User: The target is a CheW-like domain-containing protein from Paenibacillaceae.

Target sequence: MKNYIVLGLNGEKYALSISEIQEIIKVQPITEVPCDKPFVKGVINLRGRIVPVIGLSARFGAEEAEQGPSARIVIVSSEADDIGIGVDSVDQVASFDEILPPAADNSAVASRDYLAGIGKLGDRLVSILDLKAVLGLRGEL

Starting nanobody, numbered sequentially along the chain: QVQLQESGGGLVQPGGSLRLSCAASGTIVNFRLAGWYRQAPGKERELVASIYGYTDTEYAESVEGRFTISRDNVKNTLYLQMNSLKPEDTAMYYCRDWKTDSWGQGTQVTVSS

Here is the predicted structure of the unmutated complex.
């Protein structure tokens, strides 16, 4: 049974498989860098490594919310590089009762293109993120 | 294959303290994404403490302020310090490393007068 981390974003909940996560950290100052992708917020220095950070709301084409005290950066690995994903909160670890295919055009924020599935947690449904799609790796090869 | 082993359980009076340890065999477990679970008789296994990286931790409401999760990177060991123990804390306690999806075999904690 796979474990997921439930993330908060603009009042909605999303999930990412824990197997794809290296660590979760509190937000720290982000150094802006020139980038042709508007969802890239900049870079952080994570114990001597430069890690680019994306805003998940901006990745979905929405406005970024103000950072609250619950904001986190989820560090994932993409092949040889670590990448940070900024989220509004990290809520819980979950194992879903059932995973359903993503529904077309069901999310107000994230399109189906960024979803790997829908996790069932009791009476609630949680959108499971497709990490490769979120990171922009869909056109690769 | 990753193997986890809990220790430090036992019988303790209400108000007492115990420190649980979870040792990992192998070098791929760093407990950066890990937790402690417990299972009382007749109940489902529940998550009681979580650690996310170096210092970021979360706790179940029933243990907040009494339990502390920590890790030692050098010894490759996850800990659960349990203070102010109550009879309701009686359970089999398990460590889990979420990255490798590995469980320990469990250690019994019994709180009774």
């Amino acid at each position: 049974m796979k474990n997921y981390i439930v993330l908060g974003l603009n009042g909605e909940k999303y999930a990412l498989s824990i197997s794809e996560i290296q660590e979760i950290i509190k937000v720290q100052p982000i150094t802006e860098v020139p980038c042709d992708k508007p969802f890239v917020k900049g870079v952080i220095n994570l114990r001597g490594r430069i890690v680019p950070v994306i805003g998940l709301s901006a990745r979905f084409g929405a406005e970024e919310a103000e950072q609250g005290p619950s904001a986190r950066i989820v560090i994932v690995s993409s092949e040889a590089d670590d990448i940070g994903i900024g989220v509004d909160s990290v809520d819980q670890v979950a194992s879903f009762d059932e995973i359903l295919p993503p529904a077309a055009d069901n999310s107000a924020v994230a399109s189906r293109d960024y979803l790997a599935g829908i996790g069932k947690l009791g009476d609630r449904l949680v959108s499971i993120l497709d990490l490769k799609a979120v990171l922009g790796l869909r056109g690769e090869l | 294959q990753v193997q986890l082993q809990e220790s430090g359980g036992g019988l303790v009076q209400p108000g007492g303290s115990l420190r649980l340890s979870c040792a990992a065999s192998g070098t791929i477990v760093n407990f950066r994404l890990a937790g402690w679970y417990r299972q009382a008789p007749g109940k489902e296994r529940e998550l009681v403490a979580s650690i996310y990286g170096y210092t970021d931790t979360e706790y179940a409401e029933s243990v907040e302020g009494r339990f502390t999760i920590s890790r030692d990177n050098v010894k490759n060991t996850l800990y659960l310090q349990m203070n102010s123990l109550k009879p309701e804390d009686t359970a089999m306690y398990y460590c889990r490393d979420w990255k490798t999806d590995s469980w320990g075999q469990g250690t019994q904690v019994t709180v009774s007068s």

All structures and binding changes here are computed predictions rather than observations.

True or false: p.Lys99Thr makes the nanobody a weaker binder of the target.

Advisor: True, it is predicted to bind more weakly. Lys99, in the binder's CDR3, hydrogen-bonds to the backbone of target Ser19 and Ile21. Threonine is probably too short to reach those partners, though this candidate cannot be placed reliably on the target. The starting design remains the baseline.

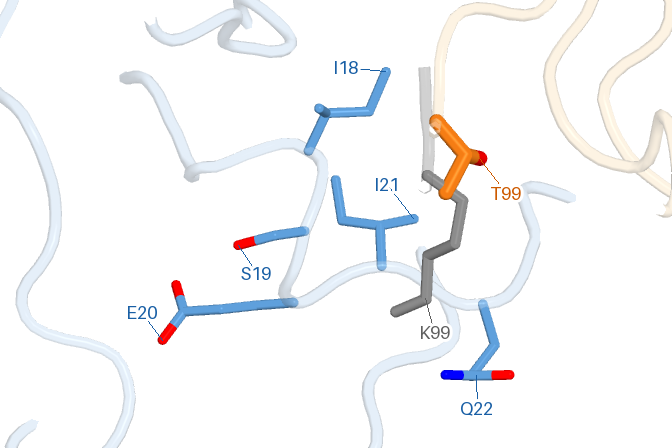
The p.Lys99Thr site, with the old side chain in gray, the new one in orange and target residues, including Ser19 and Ile21, in blue. Here and below, any dashes link polar atoms that lie close in one sampled model; the text follows the consensus of the predictions, so the two can differ.

User: Could p.Asp56Gln, in CDR2, weaken the interaction?

Advisor: Unlikely; predicted binding stays similar, and the baseline stands. Binder Asp56 forms a salt bridge with target Arg72, which neutral glutamine cannot do. Where the glutamine sits is uncertain, but the outcome suggests that a negative charge here is dispensable.

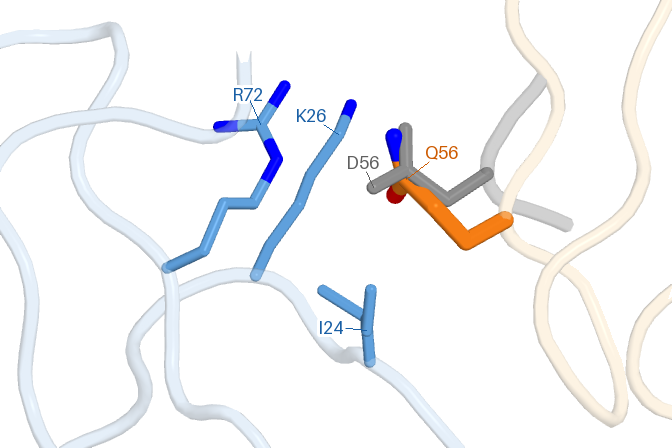
Mutation p.Asp56Gln beside target Ile24, Lys26 and Arg72.

User: Is it true that p.Leu33Gly, in CDR1, would leave binding unaffected?

Advisor: No, binding is expected to drop. Binder Leu33 rests against target Ile18 and Ile21. Glycine has no side chain to cover that hydrophobic patch, a plausible cause, although the modelled complex is too uncertain to confirm it. Leucine stays.

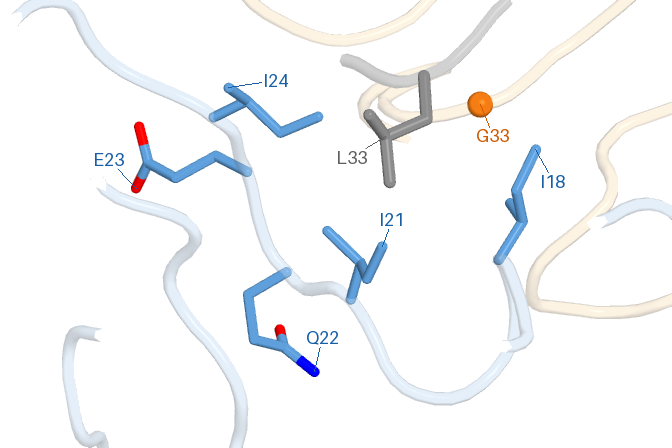
Mutation p.Leu33Gly, with target Ile18 and Ile21 among its neighbors.

User: True or false: p.Lys99Val makes the nanobody a weaker binder.

Advisor: True, computed binding weakens, so the baseline keeps lysine. Valine's short, nonpolar side chain cannot replace the hydrogen bonds to the backbone of target Ser19 and Ile21. Like threonine, it also branches close to the main chain, which may fit poorly here, but there is no dependable structure to check.

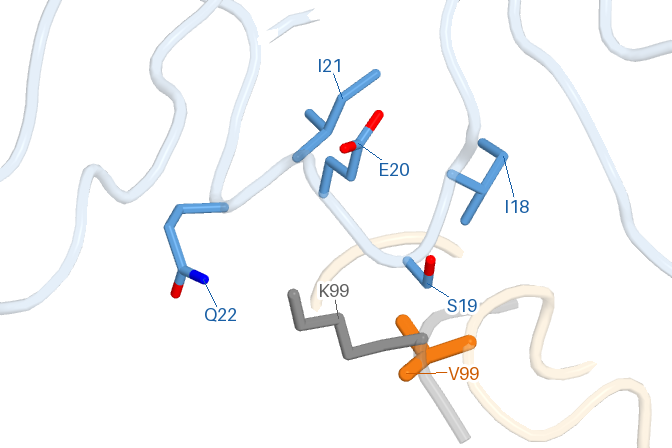
Mutation p.Lys99Val alongside target Ile18 through Gln22.

User: Could p.Asp56Leu weaken the interaction with the target?

Advisor: Unlikely; it is predicted to strengthen it greatly. Binder residue 56 gives up its salt bridge with target Arg72 and instead lies against target Ile24 and Lys26. Leucine suits both an isoleucine and the hydrocarbon stem of a lysine, so burying nonpolar surface probably drives the gain. Binder Arg32 also no longer sits near target Arg47, which may ease repulsion between positive charges. This candidate becomes the baseline.

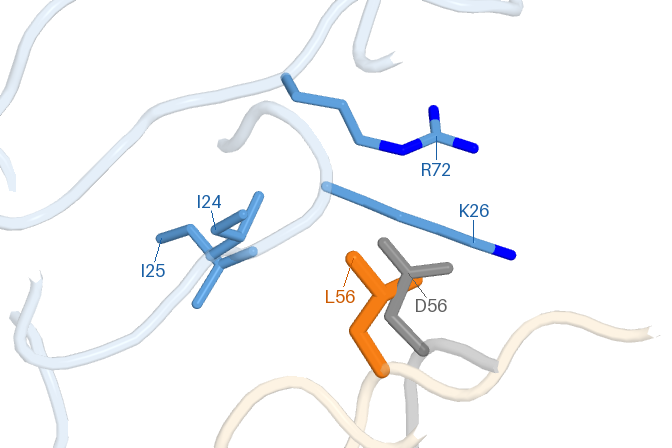
Mutation p.Asp56Leu with target Ile24, Ile25, Lys26 and Arg72.

User: Is it true that p.Val29Ile, in CDR1, would leave binding unaffected?

Advisor: No, predicted binding falls, and valine is retained. Neither side chain makes a lasting contact with the target, so the contacts do not explain the loss.

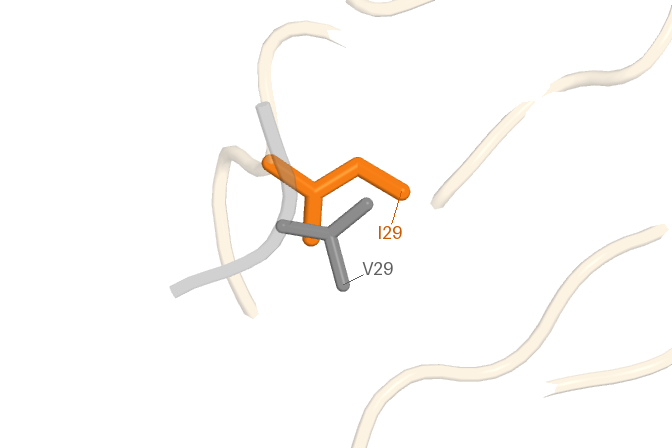
Mutation p.Val29Ile, with no target residue near enough to be drawn.

User: True or false: p.Leu33Phe makes the nanobody a weaker binder.

Advisor: False; its modelled binding barely shifts. Phenylalanine preserves the packing against target Ile18 and Ile21 and extends to Gln22 and Glu23, while binder Lys99 gains a hydrogen bond to the backbone of target Ile18. The extra contacts bring no clear benefit, perhaps because leucine already covers the hydrophobic part of the site. The baseline keeps Leu33.

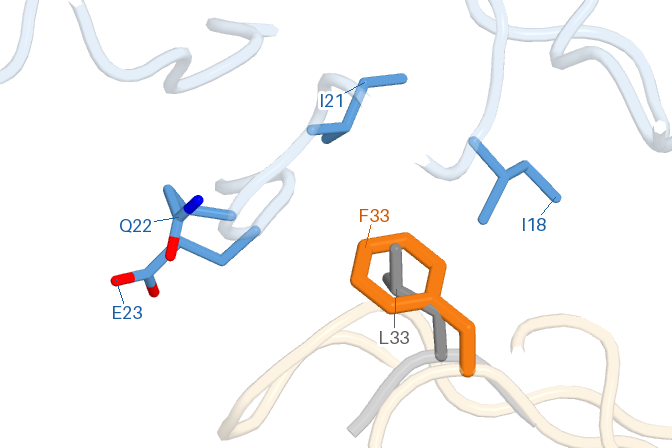
Mutation p.Leu33Phe with target Ile18, Ile21, Gln22 and Glu23.

User: Could p.Gly53Asp, in CDR2, weaken the interaction?

Advisor: Yes, the prediction is much weaker binding. Binder Gly53 only grazes target Glu23. Aspartate adds bulk and a negative charge beside that acidic residue, and either could be costly, though the candidate's position on the target is unresolved. Glycine stays.

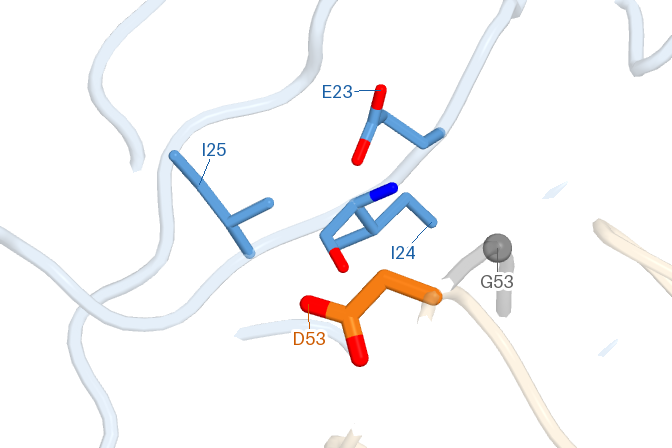
Mutation p.Gly53Asp near target Glu23, Ile24 and Ile25.

User: Is it true that p.Lys99Asn would leave binding unaffected?

Advisor: No, binding is expected to rise. In the current baseline, binder Lys99 hydrogen-bonds to the backbone of target Ile21, whereas asparagine merely brushes target Ile18 and Ser19. However, binder Arg32 now hydrogen-bonds to the backbone of target Ile21 and Gln22 and leans against Gln22.

A shorter residue may make room for the arginine. Shortness alone seems insufficient, since threonine and valine fare worse in the starting design; asparagine's polar group and lack of branching next to the main chain may matter. The mutation joins p.Asp56Leu in the baseline.

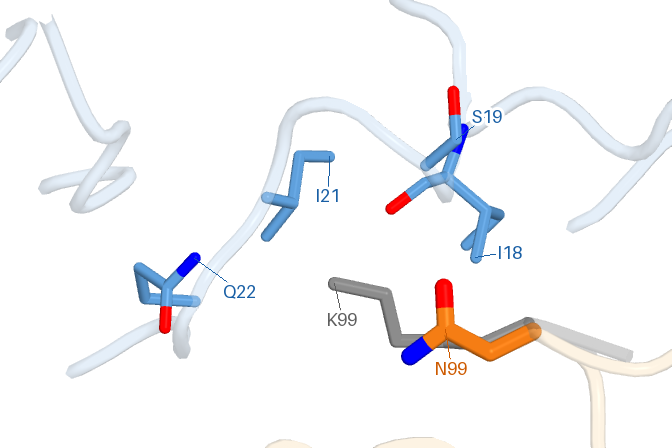
Mutation p.Lys99Asn with target Ile18, Ser19, Ile21 and Gln22.

User: True or false: p.Arg96Thr, in CDR3, makes the nanobody a weaker binder.

Advisor: False, it is predicted to become a stronger binder. Binder Arg96 hydrogen-bonds to target Asn3, while threonine has no persistent target contact, so the contacts do not account for the gain. Removing a long, charged side chain might help neighboring residues settle, but that is conjecture. The mutation is carried into the baseline.

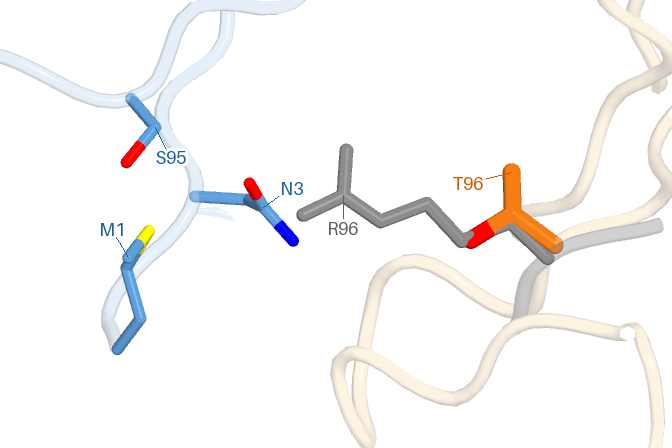
Mutation p.Arg96Thr near target Met1, Asn3 and Ser95.

User: Could p.Gly53Arg weaken the interaction with the target?

Advisor: Yes, computed binding weakens sharply. Where glycine lightly touches target Gln22 and Glu23, arginine hydrogen-bonds to the backbone and side chain of Gln22 and presses against Glu23. Meanwhile, binder Arg32 loses its packing with target Gln22, and binder Tyr52 loses its backbone-to-backbone hydrogen bond with target Ile24. Fitting in a side chain seems to disturb more valuable neighboring contacts. The baseline is unchanged.

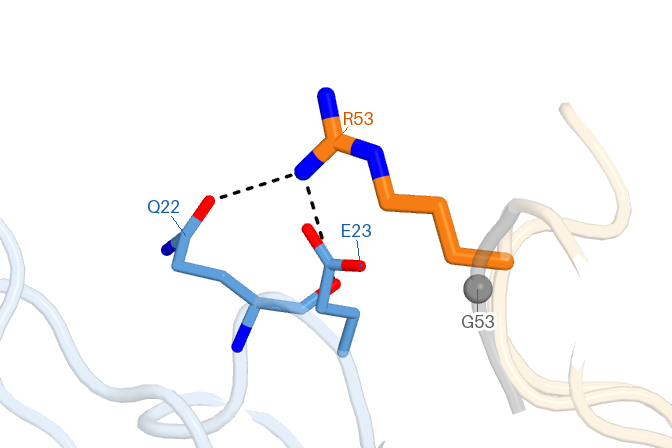
Mutation p.Gly53Arg beside target Gln22 and Glu23.

User: Is it true that p.Tyr52Lys, in CDR2, would leave binding unaffected?

Advisor: No, a large drop is predicted. Binder Tyr52 packs against target Ile5 and Ile24, and its backbone pairs with that of Ile24. Lysine keeps the packing and hydrogen bond with Ile24 but loses Ile5. A flexible, charged chain is probably a poor substitute for an aromatic ring on this hydrophobic surface. Tyrosine stays.

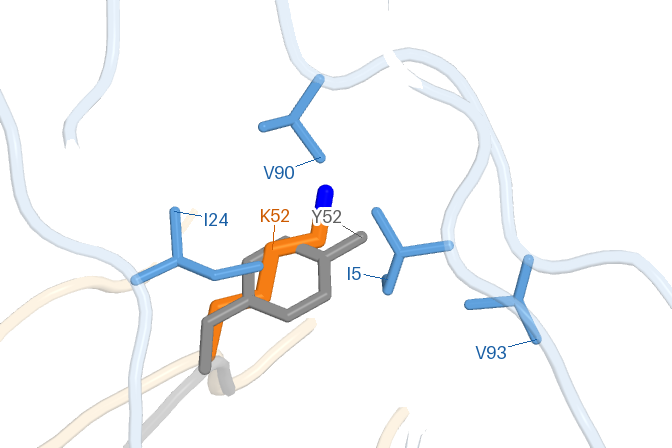
Mutation p.Tyr52Lys with target Ile5, Ile24, Val90 and Val93.

User: True or false: p.Tyr52Gln makes the nanobody a weaker binder.

Advisor: True, it is modelled as far weaker and is not kept. Glutamine likewise preserves the contacts with target Ile24 and loses those with Ile5. Because it is neutral, charge cannot explain both results. The likelier common cause is the missing ring and its reach to target Ile5.

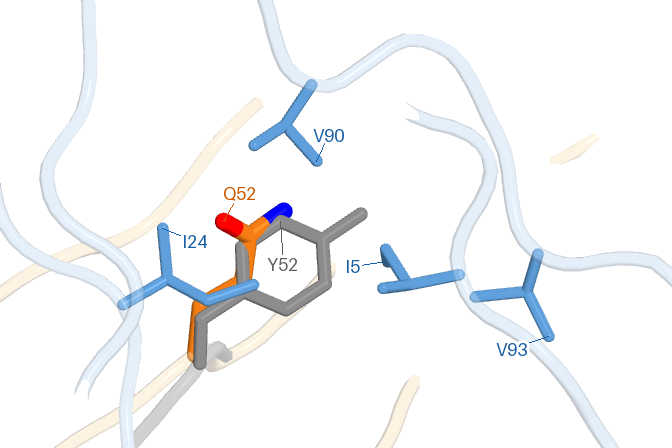
Mutation p.Tyr52Gln among target Ile5, Ile24, Val90 and Val93.

User: Could p.Leu56Tyr weaken the interaction?

Advisor: Yes, it is expected to weaken it. In this baseline, binder Leu56 nestles against target Ile24, Ile25 and Lys26. Tyrosine retains Ile24 and Lys26 and adds packing and a hydrogen bond with target Arg72, but loses Ile25. Binder Tyr54 also loses its packing with target Glu23. The larger ring may fit less snugly, and the baseline keeps leucine.

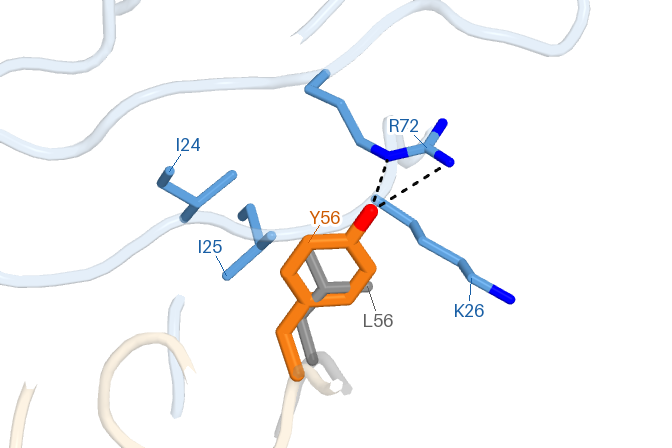
Mutation p.Leu56Tyr with target Ile24, Ile25, Lys26 and Arg72.

User: Is it true that p.Leu33Glu would leave binding unaffected?

Advisor: No, predicted binding falls steeply. Glutamate still touches target Ile18 but loses leucine's contact with Ile21. Packing also disappears between binder Arg32 and target Gln22, and between binder Leu56 and target Ile25. Together with the glycine and phenylalanine candidates, this suggests that the patch needs hydrophobic cover and tolerates a carboxylate poorly. Leucine remains.

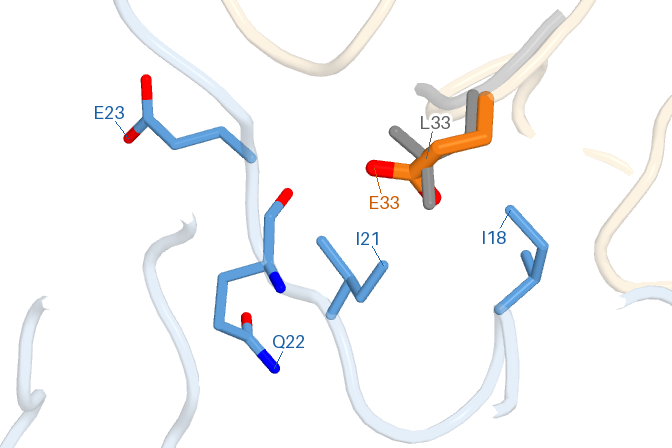
Mutation p.Leu33Glu near target Ile18, Ile21, Gln22 and Glu23.

User: True or false: p.Gly53Lys makes the nanobody a weaker binder.

Advisor: True, computed binding is much weaker, so glycine is retained. Binder Gly53 skims target Gln22 and Glu23, and no trustworthy arrangement emerges for lysine. Since acidic and basic replacements all fare badly, the likely constraint is limited space or a backbone shape that favors glycine.

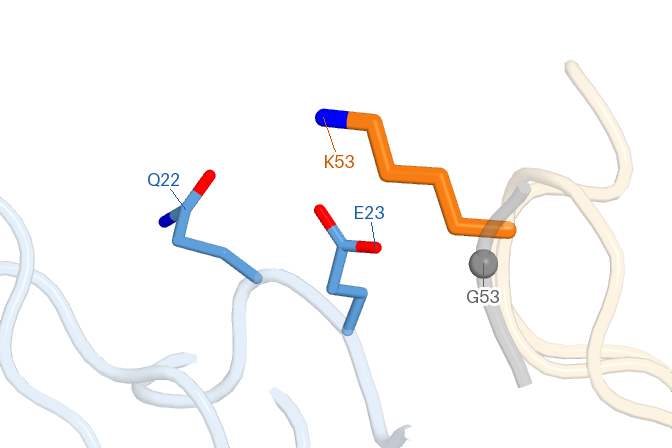
Mutation p.Gly53Lys next to target Gln22 and Glu23.

User: Could p.Glu58Trp, in CDR2, weaken the interaction?

Advisor: Yes, it is predicted to weaken it greatly. Binder Glu58 forms a salt bridge with target Arg72. Tryptophan removes the charge and adds a bulky ring; either may contribute, and the modelled complex is too uncertain to separate them. The baseline stands.

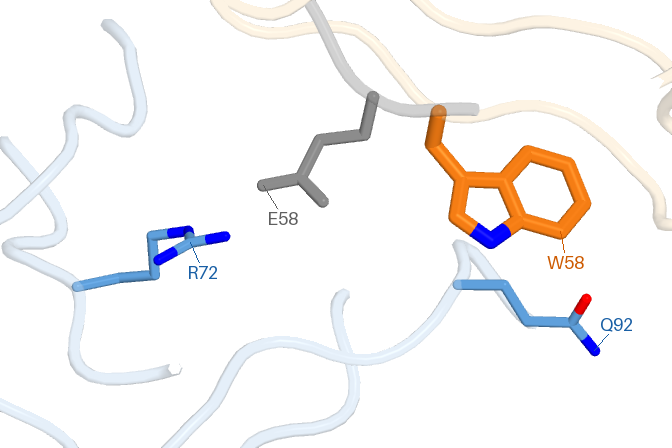
Mutation p.Glu58Trp with target Arg72 and Gln92.

User: Which design comes out best overall?

Advisor: The one carrying p.Asp56Leu, p.Arg96Thr and p.Lys99Asn. It is predicted to bind far better than the starting nanobody, and its interface is modelled with confidence.

Its sequence: QVQLQESGGGLVQPGGSLRLSCAASGTIVNFRLAGWYRQAPGKERELVASIYGYTLTEYAESVEGRFTISRDNVKNTLYLQMNSLKPEDTAMYYCTDWNTDSWGQGTQVTVSS

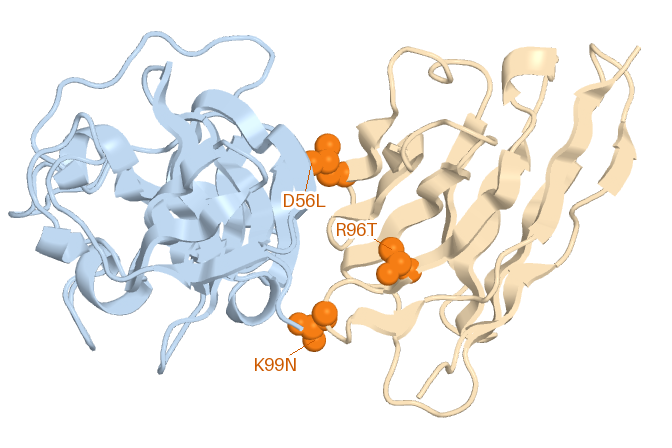
The whole final complex, with the target in pale blue, the binder in pale orange and side chains that differ from the start as orange spheres.

User: What does this target want from a binder?

Advisor: The predictions favor well-fitted hydrophobic cover for the target's isoleucines. That means leucine or phenylalanine at binder position 33 against target Ile18 and Ile21, tyrosine at 52 against target Ile5 and Ile24, and leucine at 56 along target Ile24 to Lys26.

They also favor polar anchors around that packing: binder Tyr52 pairing backbones with target Ile24, binder Arg32 bonding to the backbone of target Ile21 and Gln22, and binder Glu58 opposite target Arg72. At binder positions 96 and 99, threonine and asparagine respectively are preferred to the original long, basic residues.

Other modelled contacts are untested by mutation. Binder Tyr54 lies against target Glu23 and Arg47, binder Trp98 against target Asn3, Ile18 and Val93, and binder Asp101 touches target Met1 and hydrogen-bonds to Asn3.

In the binder, the predictions argue against replacing Gly53 with a large or charged residue, and against lysine or glutamine at 52, glycine or glutamate at 33, tyrosine in place of Leu56, tryptophan at 58, threonine or valine at 99, and isoleucine at 29. They also disfavor new hydrogen bonds that come at the expense of neighboring packing and backbone pairing.